Student: How can a nanobody grip a surface that mixes greasy side chains with charges of both signs? The target is a cyclic-phosphate processing Receiver domain-containing protein from unclassified Caudoviricetes.

Target: MKIWVDDERPMPWTDGIRDITRIHATTSEEAIQWLEAWRRNNAQRDRPLGYMVDEVSLDHDLGGDDTGMKVLDWMIEHEVWPQELTIHTSNPPARKQMLAAANAEAPEWVNISVIYDHLKKEDSE

Starting nanobody: EVQLVESGGGLVQAGGSLGLSCSASGLTLSDYITGWYRQAPGKQREFVARILDEDFSIYADTVKGRFTISRDNAKNTVYLQMNSLKPEDTAVYYCSSQDYDLRHYWGQGTLVTVSS

Predicted structure:
Amino acid sequence: MKIWVDDERPMPWTDGIRDITRIHATTSEEAIQWLEAWRRNNAQRDRPLGYMVDEVSLDHDLGGDDTGMKVLDWMIEHEVWPQELTIHTSNPPARKQMLAAANAEAPEWVNISVIYDHLKKEDSE
Amino acid sequence: EVQLVESGGGLVQAGGSLGLSCSASGLTLSDYITGWYRQAPGKQREFVARILDEDFSIYADTVKGRFTISRDNAKNTVYLQMNSLKPEDTAVYYCSSQDYDLRHYWGQGTLVTVSS
Repeated sequence: MKIWVDDERPMPWTDGIRDITRIHATTSEEAIQWLEAWRRNNAQRDRPLGYMVDEVSLDHDLGGDDTGMKVLDWMIEHEVWPQELTIHTSNPPARKQMLAAANAEAPEWVNISVIYDHLKKEDSE
Repeated sequence: EVQLVESGGGLVQAGGSLGLSCSASGLTLSDYITGWYRQAPGKQREFVARILDEDFSIYADTVKGRFTISRDNAKNTVYLQMNSLKPEDTAVYYCSSQDYDLRHYWGQGTLVTVSS
């Protein structure tokens, strides 16, 4: 499962495969609810390992007072982590803050990276 | 042409129940993340519930425990069962289906009015 958290920009995972588990969340509440549903599903299944969250990719500015930092804070508090955490905001102060928090709190097995959101947009022109 | 058609809206008293349906044509709902949004007068549209599959659905905090989303693949239809309705649930309810390439399909909306 891959979660793209951004109020405007499209998901970057465009390999021509239809994959319903590639989720676009436009608010922190929606993103948190997907992560909570994954945790609940994983805890209630007979299988020792539930579905893994492969990637969570966070913008910071989600409109109004809403931010991707709220998603990161929830992940830290509840100890819910993807295999890969990507920060894709174009807001430099927010990117530094989120990266610092993630590096300080994430388990060592979490791959943390920073990308700009324009990689696919530049290719499509 | 893709069409999403909501039905089941109406007037209901507080504490009552109402079931909404969203029938799809031109797409197979099991290939999409489908959900419900609502917009009250003078407010921004808000997320209500979304379904990925039978065992994997999400709800807004304001409706958790009262609303249930479900899907019938044979009928290509998504449902929203609304229980313990409150006046603040009054809104136009929209069905929406998200494509993997970020196209959002929207229905026309169905009005739900909850009276005290």

Tutor: It has to cover nonpolar groups, such as the target's Trp34, while giving nearby polar groups partners in place of the water they lose. Every structure and outcome here is computed, with nothing measured. Numbering runs sequentially along each chain, without an antibody scheme, and mutations are always in the binder.

Student: The first step is Ile33Leu + Ile58Tyr + Gln98Asn. Both isoleucines touch the target's Trp34, and Gln98 touches its His24. Is affinity predicted to rise or fall?

Tutor: It falls sharply, and no reliable pose emerges. Tyrosine may crowd the target's helix, but any of the three could be responsible. The start remains the running best.

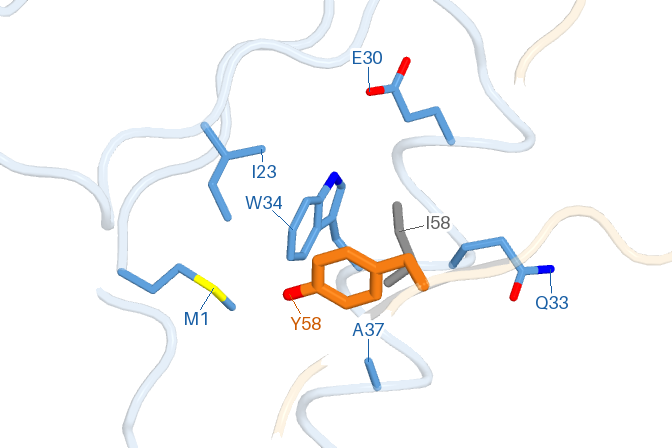
Ile58Tyr overlaid on the earlier pose near target Gln33 and Trp34, with the old side chain gray, the new orange and target residues blue. The close-ups each come from a single predicted structure, whose polar contacts are dashed; a bond that most other predictions lack is treated as absent in the text.

Student: In Leu52Arg + Leu102Trp, CDR2's Leu52 lies against target Ile20, Thr21 and Trp34, and CDR3's Leu102 against Pro10, Met11 and His24. Is predicted binding up, down or flat?

Tutor: Up, making this the running best. Arg52 keeps Ile20 and Trp34, Trp102 meets Pro10 and Thr14, and the binder's Phe56 gains target Asn41. Arginine's hydrocarbon stem can plausibly stand in for leucine, though the credit is shared.

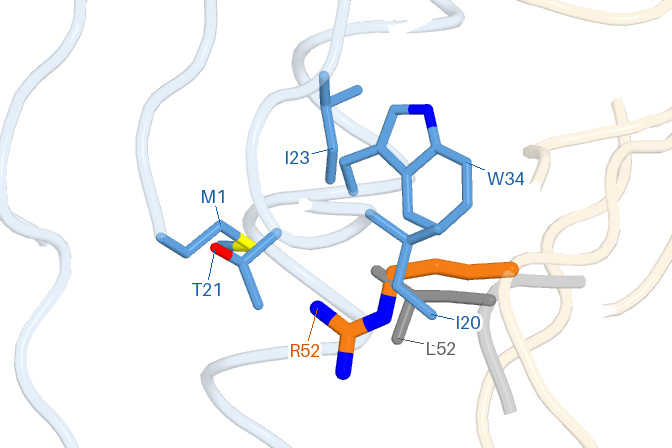
Leu52Arg beside target Ile20, Thr21 and Trp34.

Student: Next is Asp31Tyr + Tyr59Arg + Tyr100Leu. Asp31 touches target Arg18, Tyr59 grazes Gln33, and Tyr100 covers Gly16 through Arg18. Which way does modelled binding move?

Tutor: Downward, without a dependable pose. Removing an acid and a ring from beside Arg18 may cost favorable interactions with that cation.

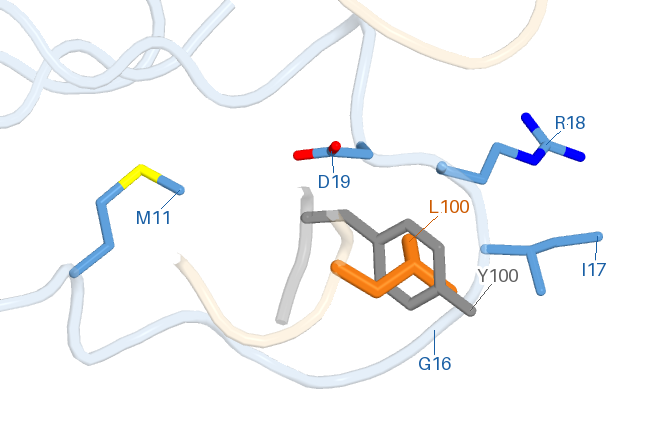
Tyr100Leu near target Gly16, Ile17 and Arg18.

Student: Does Asp31Gln + Arg52Met make a less effective binder? The old residues contact target Arg18, and Ile20 and Trp34, respectively.

Tutor: Yes, far less in the prediction, and placement is uncertain. Both mutations remove a charge, so lost electrostatic complementarity is one possibility.

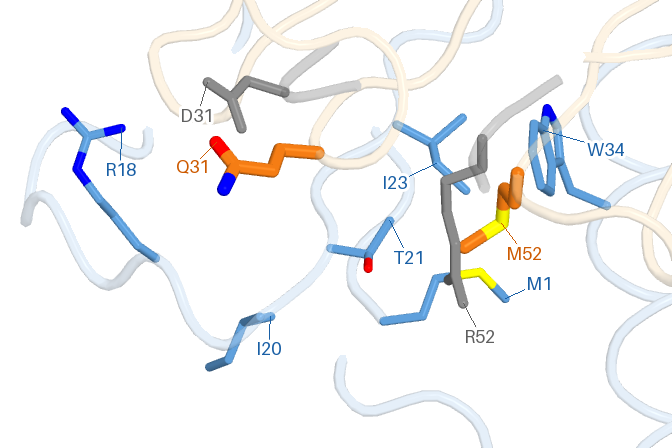
Arg52Met and Asp31Gln with target Arg18, Ile20 and Trp34.

Student: Take Asp31Ala + Tyr32Lys + Phe56His. The first two sit by target Arg18, while Phe56 spans Trp34, Ala37, Trp38 and Asn41. Does it gain or lose affinity?

Tutor: It is predicted to lose heavily, with no settled pose. Lysine may repel Arg18, and histidine is a more polar cover for a largely greasy patch.

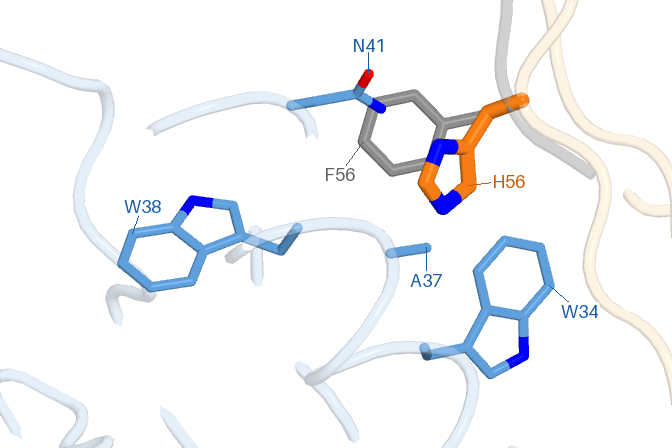
Phe56His overlaid on the earlier pose beside target Trp34, Ala37, Trp38 and Asn41.

Student: With Arg52Ile + Asp101Leu, we replace a contact to target Ile20 and Trp34 and a glancing one to Thr14. Up, down or flat?

Tutor: Far down, by prediction, and the docking is unresolved. Extra hydrophobicity evidently isn't enough, but the old contacts don't explain so large a loss.

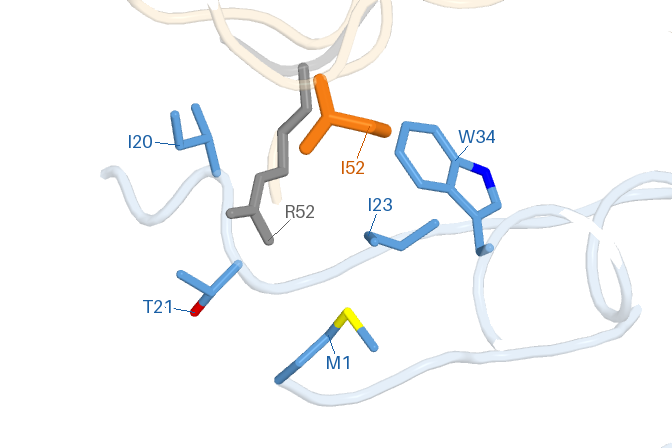
Arg52Ile overlaid on the earlier pose near target Ile20 and Trp34.

Student: Now Asp31Trp + Gln98Phe + Tyr100Phe. Asp31 and Tyr100 touch target Arg18, and Gln98 hydrogen-bonds to the backbone of Arg22 and His24. What direction is expected?

Tutor: Steeply downward, with no trustworthy pose. Phenylalanine cannot make glutamine's hydrogen bonds, which could leave the target's strand without partners.

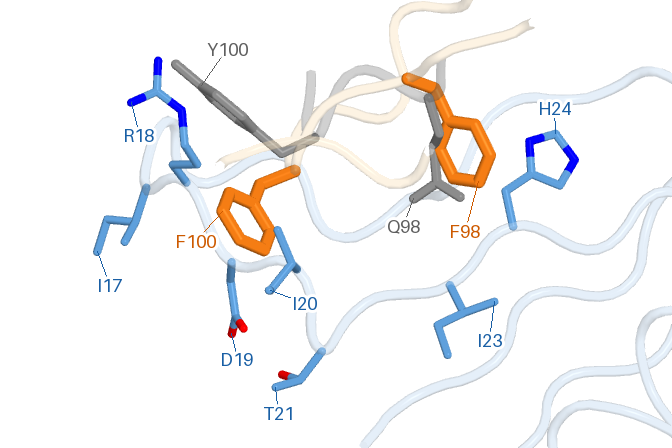
Tyr100Phe and Gln98Phe overlaid on the earlier pose near target Arg18, Ile23 and His24.

Student: Arg52Leu + Phe56Thr + Ile58Phe changes three CDR2 residues that all touch target Trp34. Is it less effective?

Tutor: Yes, much less in the model, which cannot place it firmly. Leucine docked in the starting design, so I suspect the shrinking at 56 or the added bulk at 58.

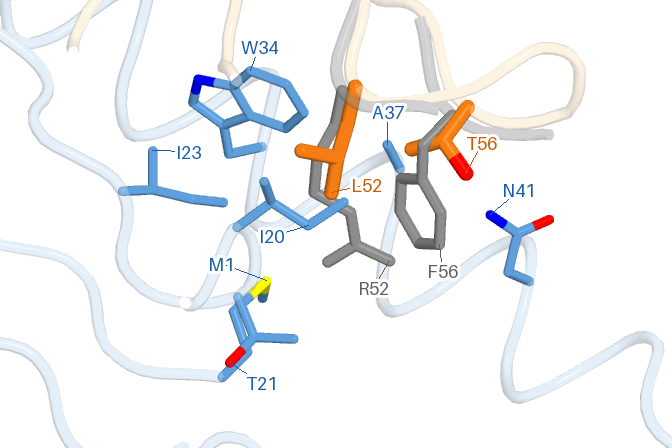
Phe56Thr and Arg52Leu overlaid on the earlier pose around target Ile20, Trp34 and Ala37.

Student: What about Arg50Ser + Arg52Tyr? Arg50 forms a salt bridge with target Glu30 and bonds to the His24 backbone, while Arg52 rests on Ile20 and Trp34. Gain or loss?

Tutor: A large predicted loss, lacking a clear pose. The salt bridge goes and a rigid ring replaces a flexible chain, but this step cannot separate those effects.

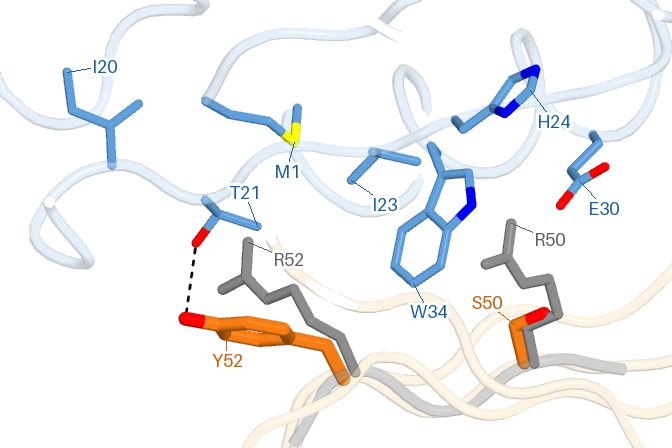
Arg52Tyr and Arg50Ser near target Ile20, His24, Glu30 and Trp34.

Student: Consider Ile33Phe + Asp53Trp + Phe56Tyr + His104Leu. Ile33 and Phe56 touch target Trp34, Asp53 has no steady partner, and His104 hydrogen-bonds to His24. Up, down or flat?

Tutor: Far down in the calculation, with no convincing arrangement. Three larger side chains may overfill the interface, and leucine cannot keep that hydrogen bond.

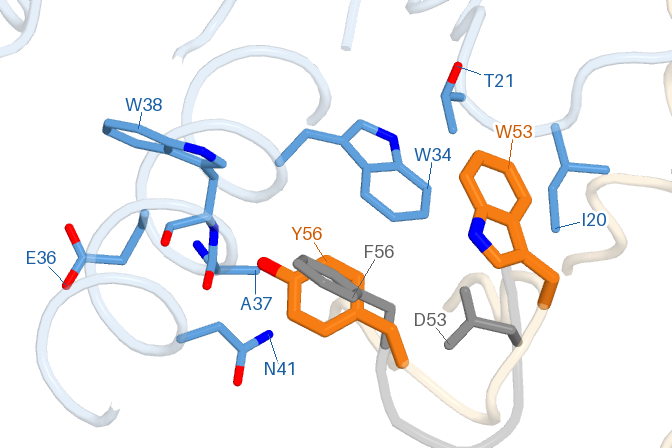
Phe56Tyr and Asp53Trp overlaid on the earlier pose near target Ile20, Trp34 and Trp38.

Student: Then Tyr32Glu + Arg50Ser + Trp102Met + His104Arg. Tyr32 brushes target Arg18, Arg50 pairs with Glu30, Trp102 touches Pro10 and Thr14, and His104 bonds to His24. Which direction?

Tutor: Strongly upward in the prediction, so it becomes the running best. Glu32 forms a salt bridge with Arg18, Met102 lies against Met11, Thr14 and Arg22, and Arg104 bonds to both the side chain and backbone of His24. Ser50 only skims Trp34. In the binder's framework, Tyr37 gains target Glu30 and Gln44 bonds to the Gly63 backbone, while Phe56 in CDR2 loses Trp38. The new polar pairings probably help, and Arg50's salt bridge is dispensable in this setting.

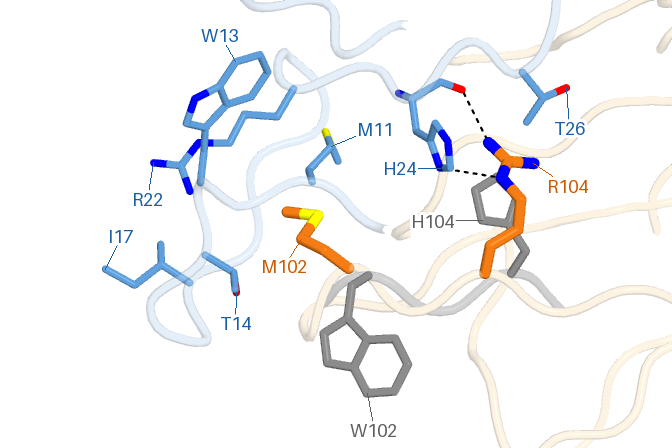
Trp102Met and His104Arg near target Met11, Thr14, Arg22 and His24.

Student: Does Ser50Thr + Ile58Lys reduce binding? Ser50 grazes target Trp34, and Ile58 sits on Gln33 and Trp34.

Tutor: Yes, greatly, as modelled, leaving no secure pose. Burying lysine's charge where isoleucine fitted is a plausible cost, though threonine may contribute.

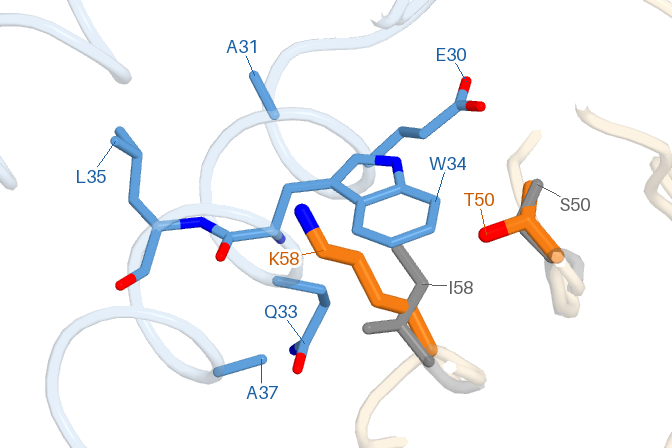
Ile58Lys and Ser50Thr overlaid on the earlier pose by target Glu30, Gln33 and Trp34.

Student: In Glu32Tyr + Arg52Leu + Tyr100Glu, Glu32 pairs with target Arg18, Arg52 touches Ile20 and Trp34, and Tyr100 touches Gly16 and Arg18. Is affinity gained or lost?

Tutor: Lost, the prediction says. Tyr32 touches Arg18 without a salt bridge, Leu52 keeps both contacts, and Glu100 just skirts Thr14 and Gly16. Losing the charge pair is a likely contributor.

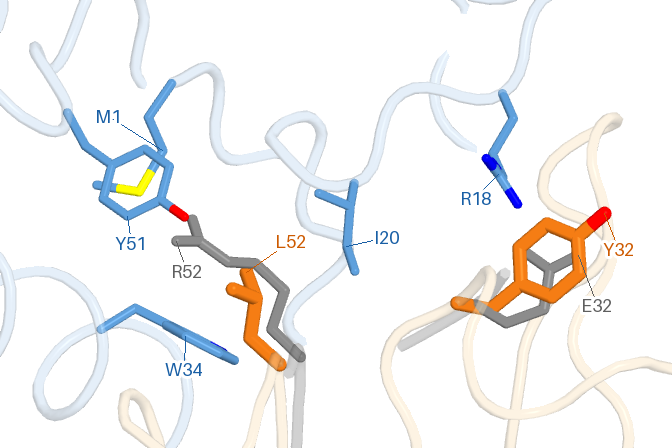
Arg52Leu and Glu32Tyr with target Arg18, Ile20 and Trp34.

Student: Next, Asp31Thr + Ser50Gln + Ile58Val + Gln98Met. Asp31 now has a salt bridge to target Arg18, Ser50 and Ile58 border Trp34, and Gln98 bonds to the Arg22 backbone. Up, down or flat?

Tutor: Far down, in a different predicted pose. Thr31 has no steady contact, Gln50 bonds to the Arg22 backbone, Val58 moves to Met11, and Met98 meets Thr21, Ile23 and Trp34. Losing two polar anchors may permit this poorer arrangement.

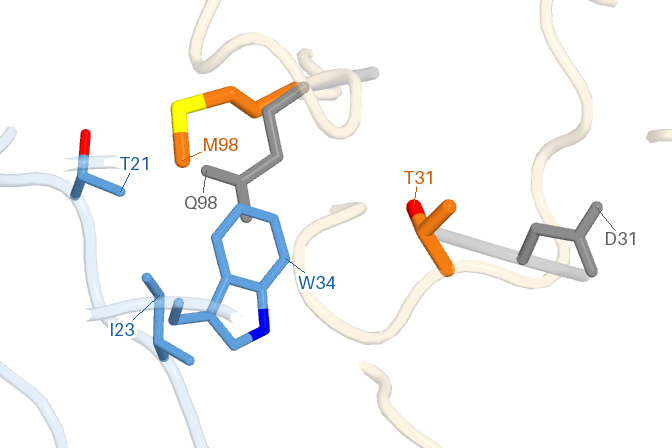
Gln98Met and Asp31Thr, with the old binder laid onto the new pose, and target Thr21, Ile23 and Trp34.

Student: For Ser50Lys + Asp53Leu + Gln98Asn + Met102Tyr, the first two lightly touch target Trp34 and Ile20, Gln98 bonds to the Arg22 backbone, and Met102 contacts Met11, Thr14 and Arg22. Which way does binding go?

Tutor: Sharply downward by computation, with the pose undetermined. Asparagine may fall short of its partner, or the larger residues may fit badly.

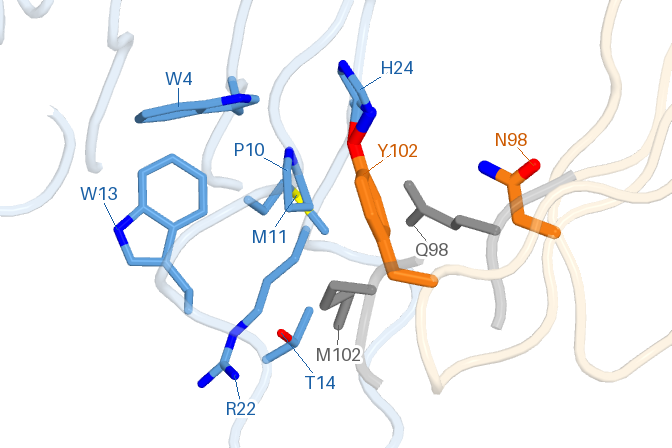
Met102Tyr and Gln98Asn near target Met11, Thr14, Arg22 and His24.

Student: Is Ile33Gly + Gln98Asp + Tyr100Glu less effective? Ile33 touches target Ile20, Ile23 and Trp34, Gln98 engages Arg22 and His24, and Tyr100 touches Gly16 and Arg18.

Tutor: No, it is predicted to be more effective and becomes the running best. The pose shifts: Gly33 grazes His24, Asp98 hydrogen-bonds to it, and Glu100 has no steady partner. The binder's Asp31 and Glu32 release target Arg18, and Glu32 pairs with Arg22 instead. Glycine may make room for this shift. Since similarly short Asn98, and Glu100 itself, appeared in losing variants, the combination seems to matter.

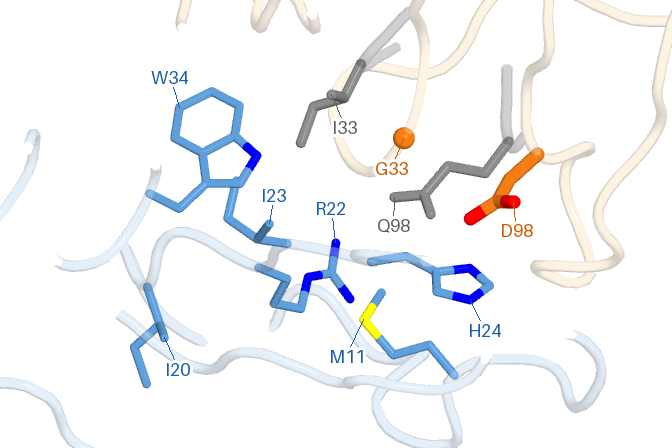
Gln98Asp and Ile33Gly near target Arg22, Ile23, His24 and Trp34.

Student: Which design is best overall?

Tutor: That one, with a confidently modelled interface and predicted binding far above the start. It carries Tyr32Glu + Ile33Gly + Arg50Ser + Leu52Arg + Gln98Asp + Tyr100Glu + Leu102Met + His104Arg.

Final sequence: EVQLVESGGGLVQAGGSLGLSCSASGLTLSDEGTGWYRQAPGKQREFVASIRDEDFSIYADTVKGRFTISRDNAKNTVYLQMNSLKPEDTAVYYCSSDDEDMRRYWGQGTLVTVSS

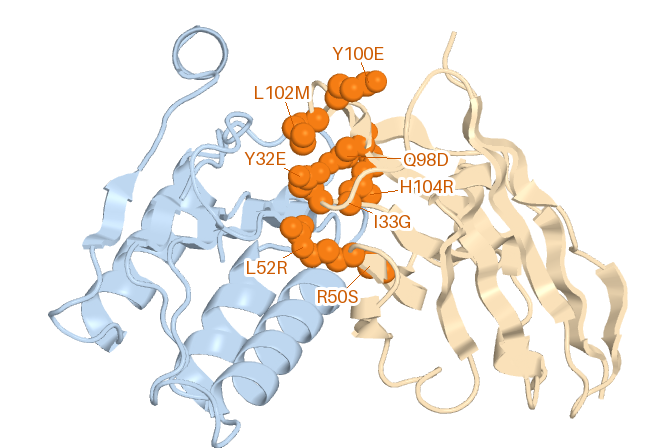
The final complex, target pale blue and binder pale orange, with side chains that differ from the start as orange spheres.

Student: So what does this target want?

Tutor: The predictions favor nonpolar cover on its helix and polar partners along its strand. On the helix, the binder's Phe56 and Ile58 cover target Trp34, and framework Phe47 lies over Glu30 and Gln33. Binder Tyr37 and small Ser50 hydrogen-bond to Glu30, while Asp61 and Lys64 bond to Gln33.

Along the strand, they favor an acid at binder position 32 for target Arg22, long Arg52 reaching that residue's backbone, and Asp98 and Arg104 bonding to His24. Glycine at 33 suits this pose, and flexible Met102 lies against target Met11.

They disfavor variants that replace Phe56 or Ile58, put a nonpolar residue at 98, or add several bulky rings at once. Replacing Asp31 also always accompanied a loss, although the final pose drops its Arg18 contact. Because every step combines mutations, these preferences belong to combinations, and no single residue's contribution is established.